The target is an acid phosphatase from Xanthomonadales.

Target sequence, possibly a single domain: MNISPLRLKSALLGLTLLVSAAAHADDTPRYLDDAKLHELQTIIAPPSVPGSPEDRADRAVTDRAYAAARGKDEAALAKKEEEFDAFAFARVLGPGFDASKLPHTAALFTEVQKETAKAVKEAKNHWQRDRPCPLDSCHKDPEGDEKNLKKKSYGYPSGHSTRATVFAVLLGKLMPQRTDALAGYARDVGWRRVVRGVHTPQDIFAGRVFGQALAAAFLANPALQKDMEAAEAELTAAGLTAPMGEAKAAMVQ

Starting nanobody, numbered sequentially along the chain: QVKLEESGGGLVQAGGSLRLSCAASGRTSGLYISGWFRQTPGKERELVAAISKSGSFIHYADSVKGRFTISRDNAKSTVYLQMNSLKPEDTAVYYCAAKELFSVETYWGPGTQVTVSS

Co-folded model of the target and the binder:
């Protein structure tokens, strides 16, 4: 992707024009560049000192939630949510919120998800907080729920909590009549990471704070604002920005 | 308050063309014309074409794709619907709609009749 092969001359100069943007493997961010993401990673407080009373209390919540949920429906849902994107919010927005029918909205949230994941990865590497290990679950059976045993990642802030928060804020802007339901679902997604045994409450709350900060930065970005305008028009054409019967949306479950 | 005025309707032979205009006046700060709808007697209004505030997103109902073109002139606060290859089933009252960005409320014009004779 470099300039050298094109520069030849160059006069030319119709430069980034040729690539038509958004091509292929160019990972250039559309909204928040690396400097902005780096700037934001310290907006959350440092996690509790390892082994402190606060750290132990935080991890004990995960120990209890994990143990209490084993074999129950909440644990099964928490496992299924390992694969999580913005269209998981169809659970509270209804079946019309479907990526195959909403390509502009899907493209927006795909890019937001990519940039959020990068921000979370950098913040995790900055804070380096170990994940909880309830009932020795992080060292058990490779066929179990511990697929992260080969590729350790840090827990603070939670990626699911951060992404769910960013999505809920942006979706709440697009569909303001759904703001409370979106926020509630994002909170539940975060809690289910505690139930899953892979995060503590501190990880989840930090993810909420970080997600709110990221969402604010996204909304201040002019390219994001334009893509949000297109997504709103698409959602309006699909009938998703008008008041919807709460009963129909709930019955989709 | 905002006023929306549709114009350009009328009677046309099947296969003909019409160009509708919707102009917004009055309190337009924060409002944009978001598209065109149509309604036949006894039926619900249906979307014909939607356009984003910048014009970067356009959507057409399947029944009009390839025949109708929506466009906007934001300097004039006006949106157009070019209707080509008109069919008798396109006969309806055509309404433009406006909204504030990120709002659920829709403002409607009074409508303009389009009649397509066979």

Every structure and every effect on binding described here comes from computation, not from experiment.

The first variant changes K to Y at position 53 and S to R at position 54, both in CDR2. It is predicted to impair binding severely relative to the starting design, which remains the template, the best design so far. Originally, binder K53 rests against target E229 and S54 grazes it. The variant cannot be placed reliably on the target, so neither substitution can be singled out.

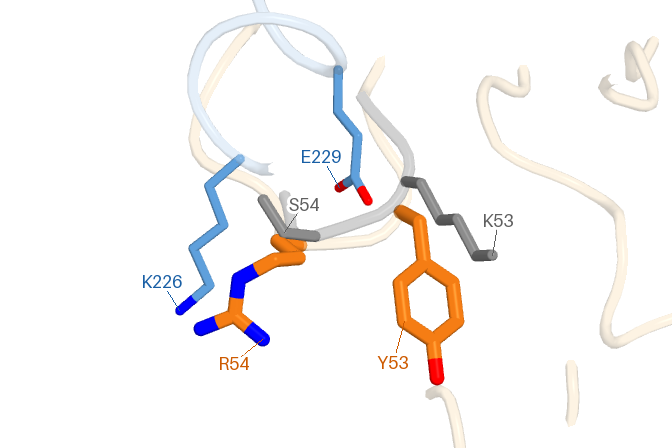
Substitutions at 53 and 54, overlaid on the template's pose near target K226 and E229, with old side chains gray, new ones orange and target residues blue. Here and below, any dashes link polar atoms that lie close in one sampled model; a bond that most other predictions lack is treated as absent in the text.

Changing S to L at position 52 and S to T at position 56, also in CDR2, is expected to reduce affinity greatly. Binder S52 lies just within reach of target E229, A230 and A233, and S56 brushes A230. No reliable pose emerges; leucine may be too bulky so close to the target helix.

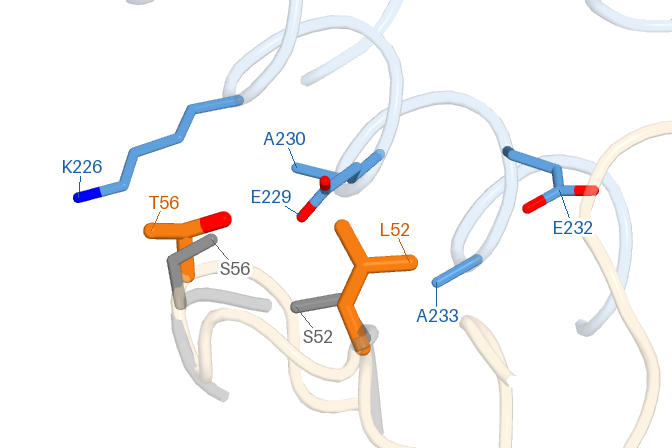
Substitutions at 52 and 56, overlaid on the template's pose near target E229, A230 and A233.

The next variant pairs S to T at position 56 with F to Y at position 102, in CDR3. It is superior by the score and becomes the template. Binder T56 adds a light touch on target H104. Y102 keeps the ring's contacts with target K173, L174, M228 and E232, though the backbone hydrogen bond to E232 disappears, and binder L101 now reaches E232 too. These small shifts do not reveal which substitution helps.

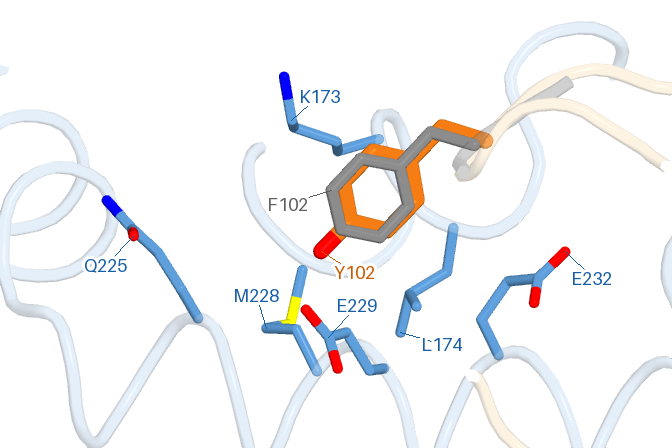
F to Y at position 102, among target K173, L174, M228 and E232.

With T to N at position 56 and L to H at position 101, binding is predicted to be badly impaired. The template's T56 is peripheral, whereas its L101, in CDR3, lies against target E229 and E232. The variant has no dependable pose. Leucine may cover the carbon stems of those glutamates better than a polar ring can.

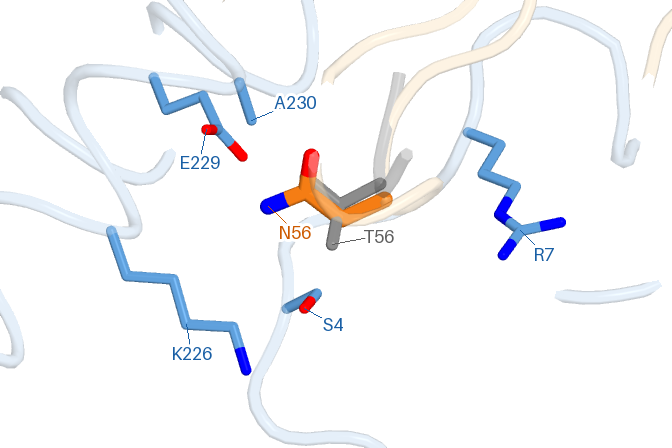
T to N at position 56, near target K226, E229 and A230.

A variant with Y to S at position 32, in CDR1, and F to Y at position 57, in CDR2, is inferior by the score. Binder Y32 hydrogen-bonds to target E232, but the short serine only skims E229 and E232. Y57 retains the phenylalanine's contacts with target H104, A230, A233, E234 and A237. The binder shifts, gaining contacts through I33, F37 and S52 while Y102 leaves target L174. Lost reach at 32 is a plausible cause, though the added hydroxyl at 57 could also matter.

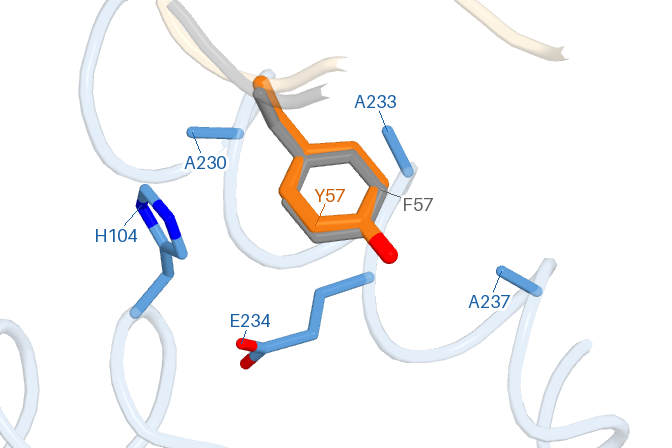
F to Y at position 57, against target H104, A230, A233, E234 and A237.

Two CDR2 substitutions, S to D at position 54 and G to E at position 55, are together expected to enhance affinity, and both enter the template. Binder S54 simply touches target K226; D54 forms a salt bridge with it, although close to the like charge of target E229. Position 55 makes no lasting contact either way. The pose moves: binder I33 meets target A233 and T236, Y32 trades its hydrogen bond to E232 for contact with E229, K53 leaves E229, and F57 leaves A230. The salt bridge and new packing may outweigh these losses.

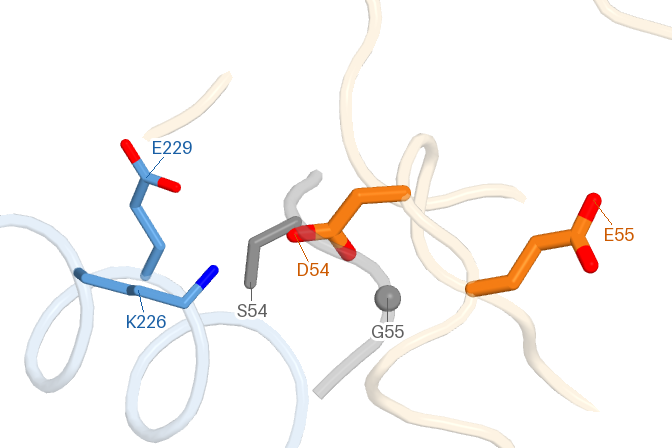
Substitutions at 54 and 55, with target K226 and E229.

Combining S to L at position 52 with K to Y at position 53 gives a variant far inferior by the score. Neither position contacts the target steadily in the template. Binder L52 now presses against target A233, while Y53 stays free. Binder Y32 gains a hydrogen bond to target E229, but I33 slips from A233 and T236 to E232, and F57 loses A237. Leucine may be displacing its neighbours from the helix.

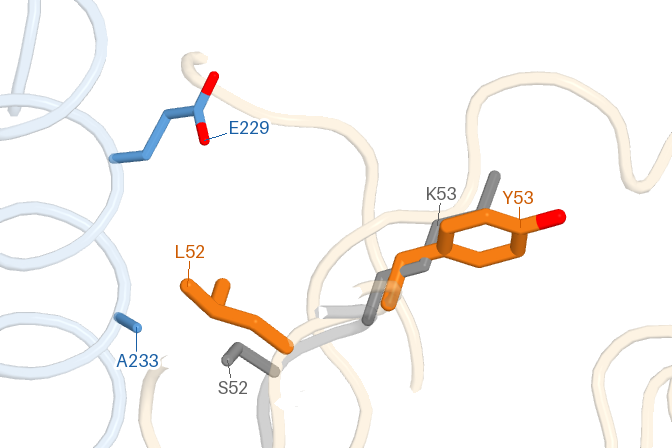
Substitutions at 52 and 53, beside target E229 and A233.

The next variant carries Y to R at position 32, D to S at position 54 and T to V at position 106. It is predicted to improve binding and takes over as the template. Binder R32 keeps the contact with target E229 and adds a salt bridge. S54 gives up the bridge to target K226, but replaces charge repulsion with side-chain and backbone hydrogen bonds to E229. In CDR3, V106 reaches target loop residues P243 and M244, with which threonine had no steady contact. Binder I33, F37 and S52 gain contacts with target E232, M244 and E229 respectively, while those with T236 and L174 lapse. All three substitutions make chemical sense, and their contributions cannot be separated.

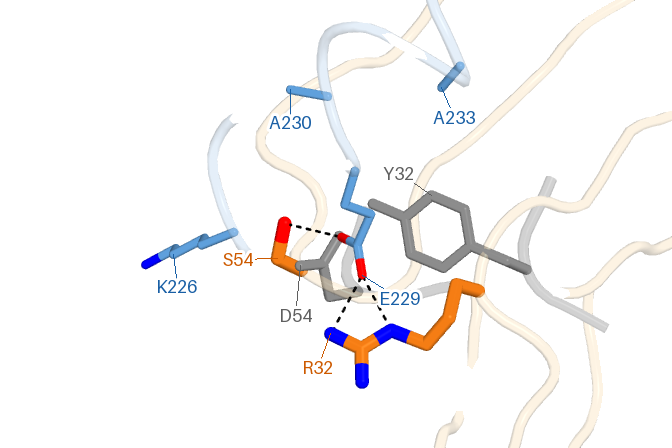
Substitutions at 32 and 54, near target K226, E229, A230 and A233.

Affinity is expected to fall sharply with S to R at position 52, L to N at position 101 and Y to Q at position 102. In the template, binder S52 and L101 flank target E229, while Y102 lies against K173 and M228 and makes a backbone hydrogen bond to E232. No credible pose is found. Crowding at 52 and lost hydrophobic surface in CDR3 are both possible causes.

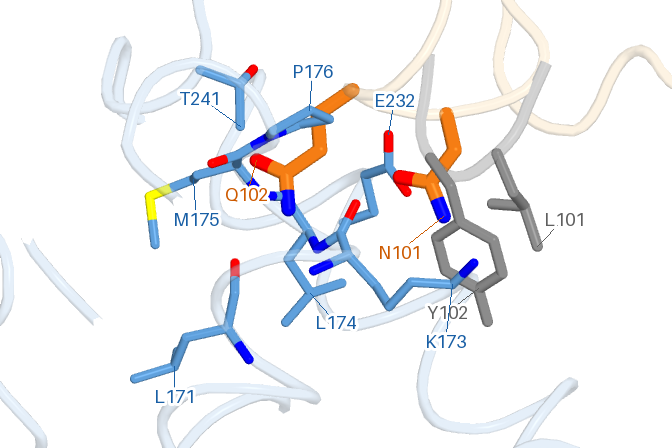
Substitutions at 101 and 102, overlaid on the template's pose near target K173, L174 and E232.

Another variant brings together S to D at position 54, F to L at position 57 and S to I at position 103, and scores as greatly inferior. It replaces binder S54, a hydrogen-bond partner of target E229, the broad ring of F57, and S103, which only grazes target P176 and E232. Its placement is uncertain. Aspartate at 54 was part of an earlier gain, so any harm from it would depend on context, perhaps on R32 now engaging E229.

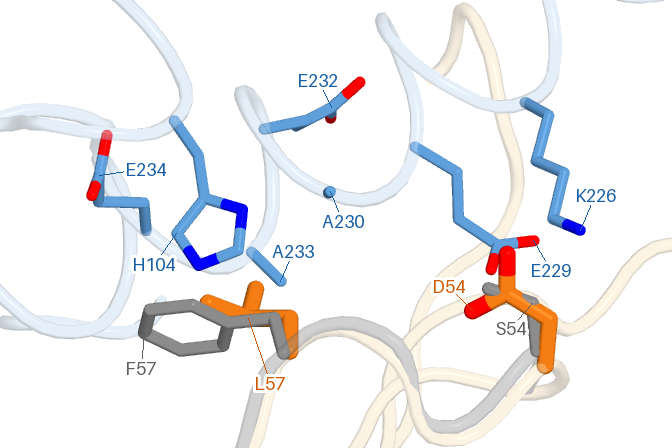
Substitutions at 54 and 57, overlaid on the template's pose near target H104, E229, A230 and A233.

Substituting K to F at position 99 and Y to Q at position 102, both in CDR3, is predicted to impair binding heavily. Binder K99 forms a salt bridge with target E232 and touches M244. Phenylalanine cannot supply that charge, and glutamine lacks the ring that meets target K173 and M228. Either loss could explain why no pose is well supported.

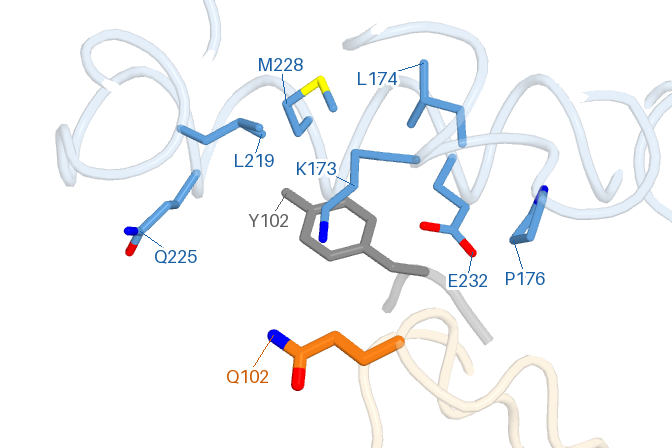
Y to Q at position 102, overlaid on the template's pose near target K173, M228 and E232.

L to R at position 101 with Y to S at position 102 is expected to reduce affinity markedly. Arginine might seem suited to target E229 and E232, which binder L101 covers, but the variant yields no trustworthy complex. Serine also removes the ring next to target M228, so the arginine cannot be judged alone.

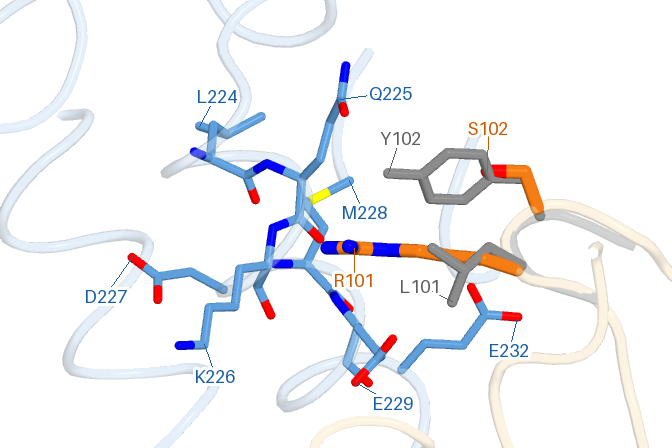
Substitutions at 101 and 102, overlaid on the template's pose near target M228, E229 and E232.

Changing S to G at position 52 and S to N at position 54 leaves the design far inferior by the score. Both binder serines engage target E229 in the template, and the variant's pose is unresolved. Glycine may loosen CDR2, and asparagine may be too long to reproduce the hydrogen bonding of S54.

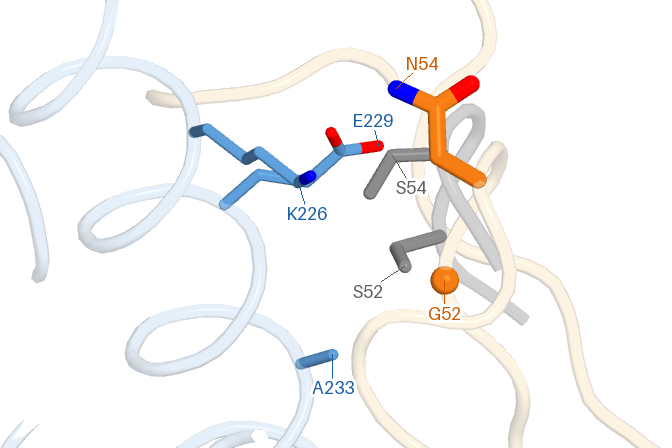
Substitutions at 52 and 54, near target K226, E229 and A233.

For F to L at position 57 together with A to L at position 98, the prediction is much poorer binding. Binder F57 spans target H104 and the helical stretch from A230 to A237, while A98, at the base of CDR3, just reaches target M244. No convincing pose results. Leucine may cover too little at 57 or take up too much room at 98.

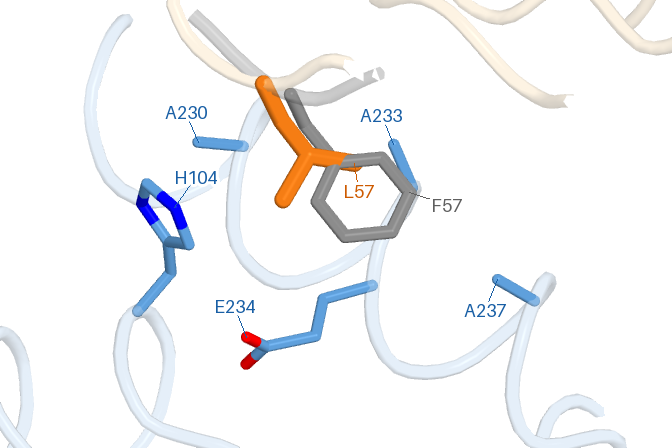
F to L at position 57, with target H104, A230, A233, E234 and A237.

A variant with T to S at position 28, in CDR1, and K to Y at position 53 is predicted to improve binding and becomes the template. Position 28 has no steady target contact before or after, and binder Y53 keeps the lysine's backbone hydrogen bond to target E229. The contacts do not explain the gain. Tyrosine is evidently tolerated here, so its earlier poor showings may reflect the accompanying substitutions or the different templates.

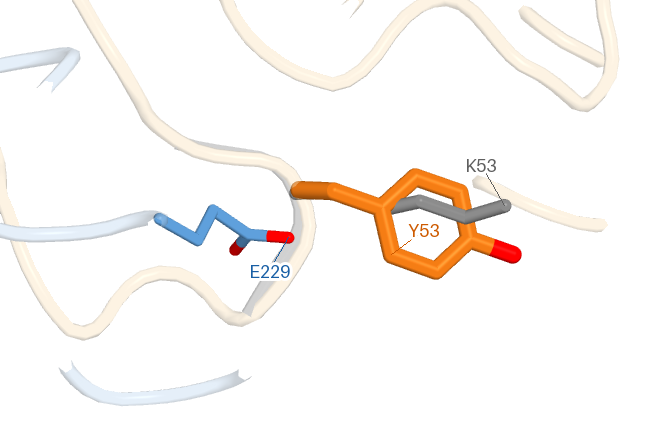
K to Y at position 53, beside target E229.

This last template is the best design overall, far superior to the start by the score and with a confidently predicted interface. It differs from the start in S28, R32, Y53, E55, T56, Y102 and V106.

Final sequence: QVKLEESGGGLVQAGGSLRLSCAASGRSSGLRISGWFRQTPGKERELVAAISYSETFIHYADSVKGRFTISRDNAKSTVYLQMNSLKPEDTAVYYCAAKELYSVEVYWGPGTQVTVSS

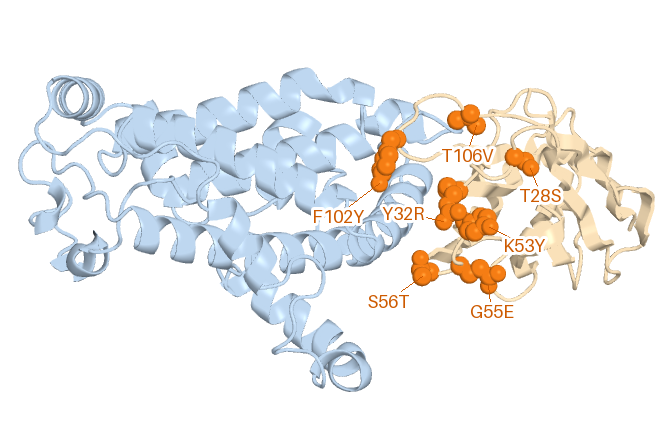
The final complex, with the target pale blue, the binder pale orange and side chains that differ from the start as orange spheres.

The predictions favor a binder that addresses two helical glutamates on the target. E229 takes a positive charge from binder R32 and hydrogen bonds from S54 and the backbone at 53. E232 takes a salt bridge from binder K99 and a hydrogen bond from the backbone at 102. Binder L101 lies across both.

Around this polar centre, the favored side chains are aromatic or hydrophobic: F57 over target H104 and the alanine-rich helix face, Y or F at 102 against target K173 and M228, I33 at target A233, and F37 and V106 at target M244. Position 52 appears best left as serine.

The predictions argue against bulk or glycine at 52, polar or charged replacements for L101, loss of the rings at 57 and 102, and removal of the charge at 99. Because every variant combines substitutions, these preferences are inferred from patterns rather than from isolated effects.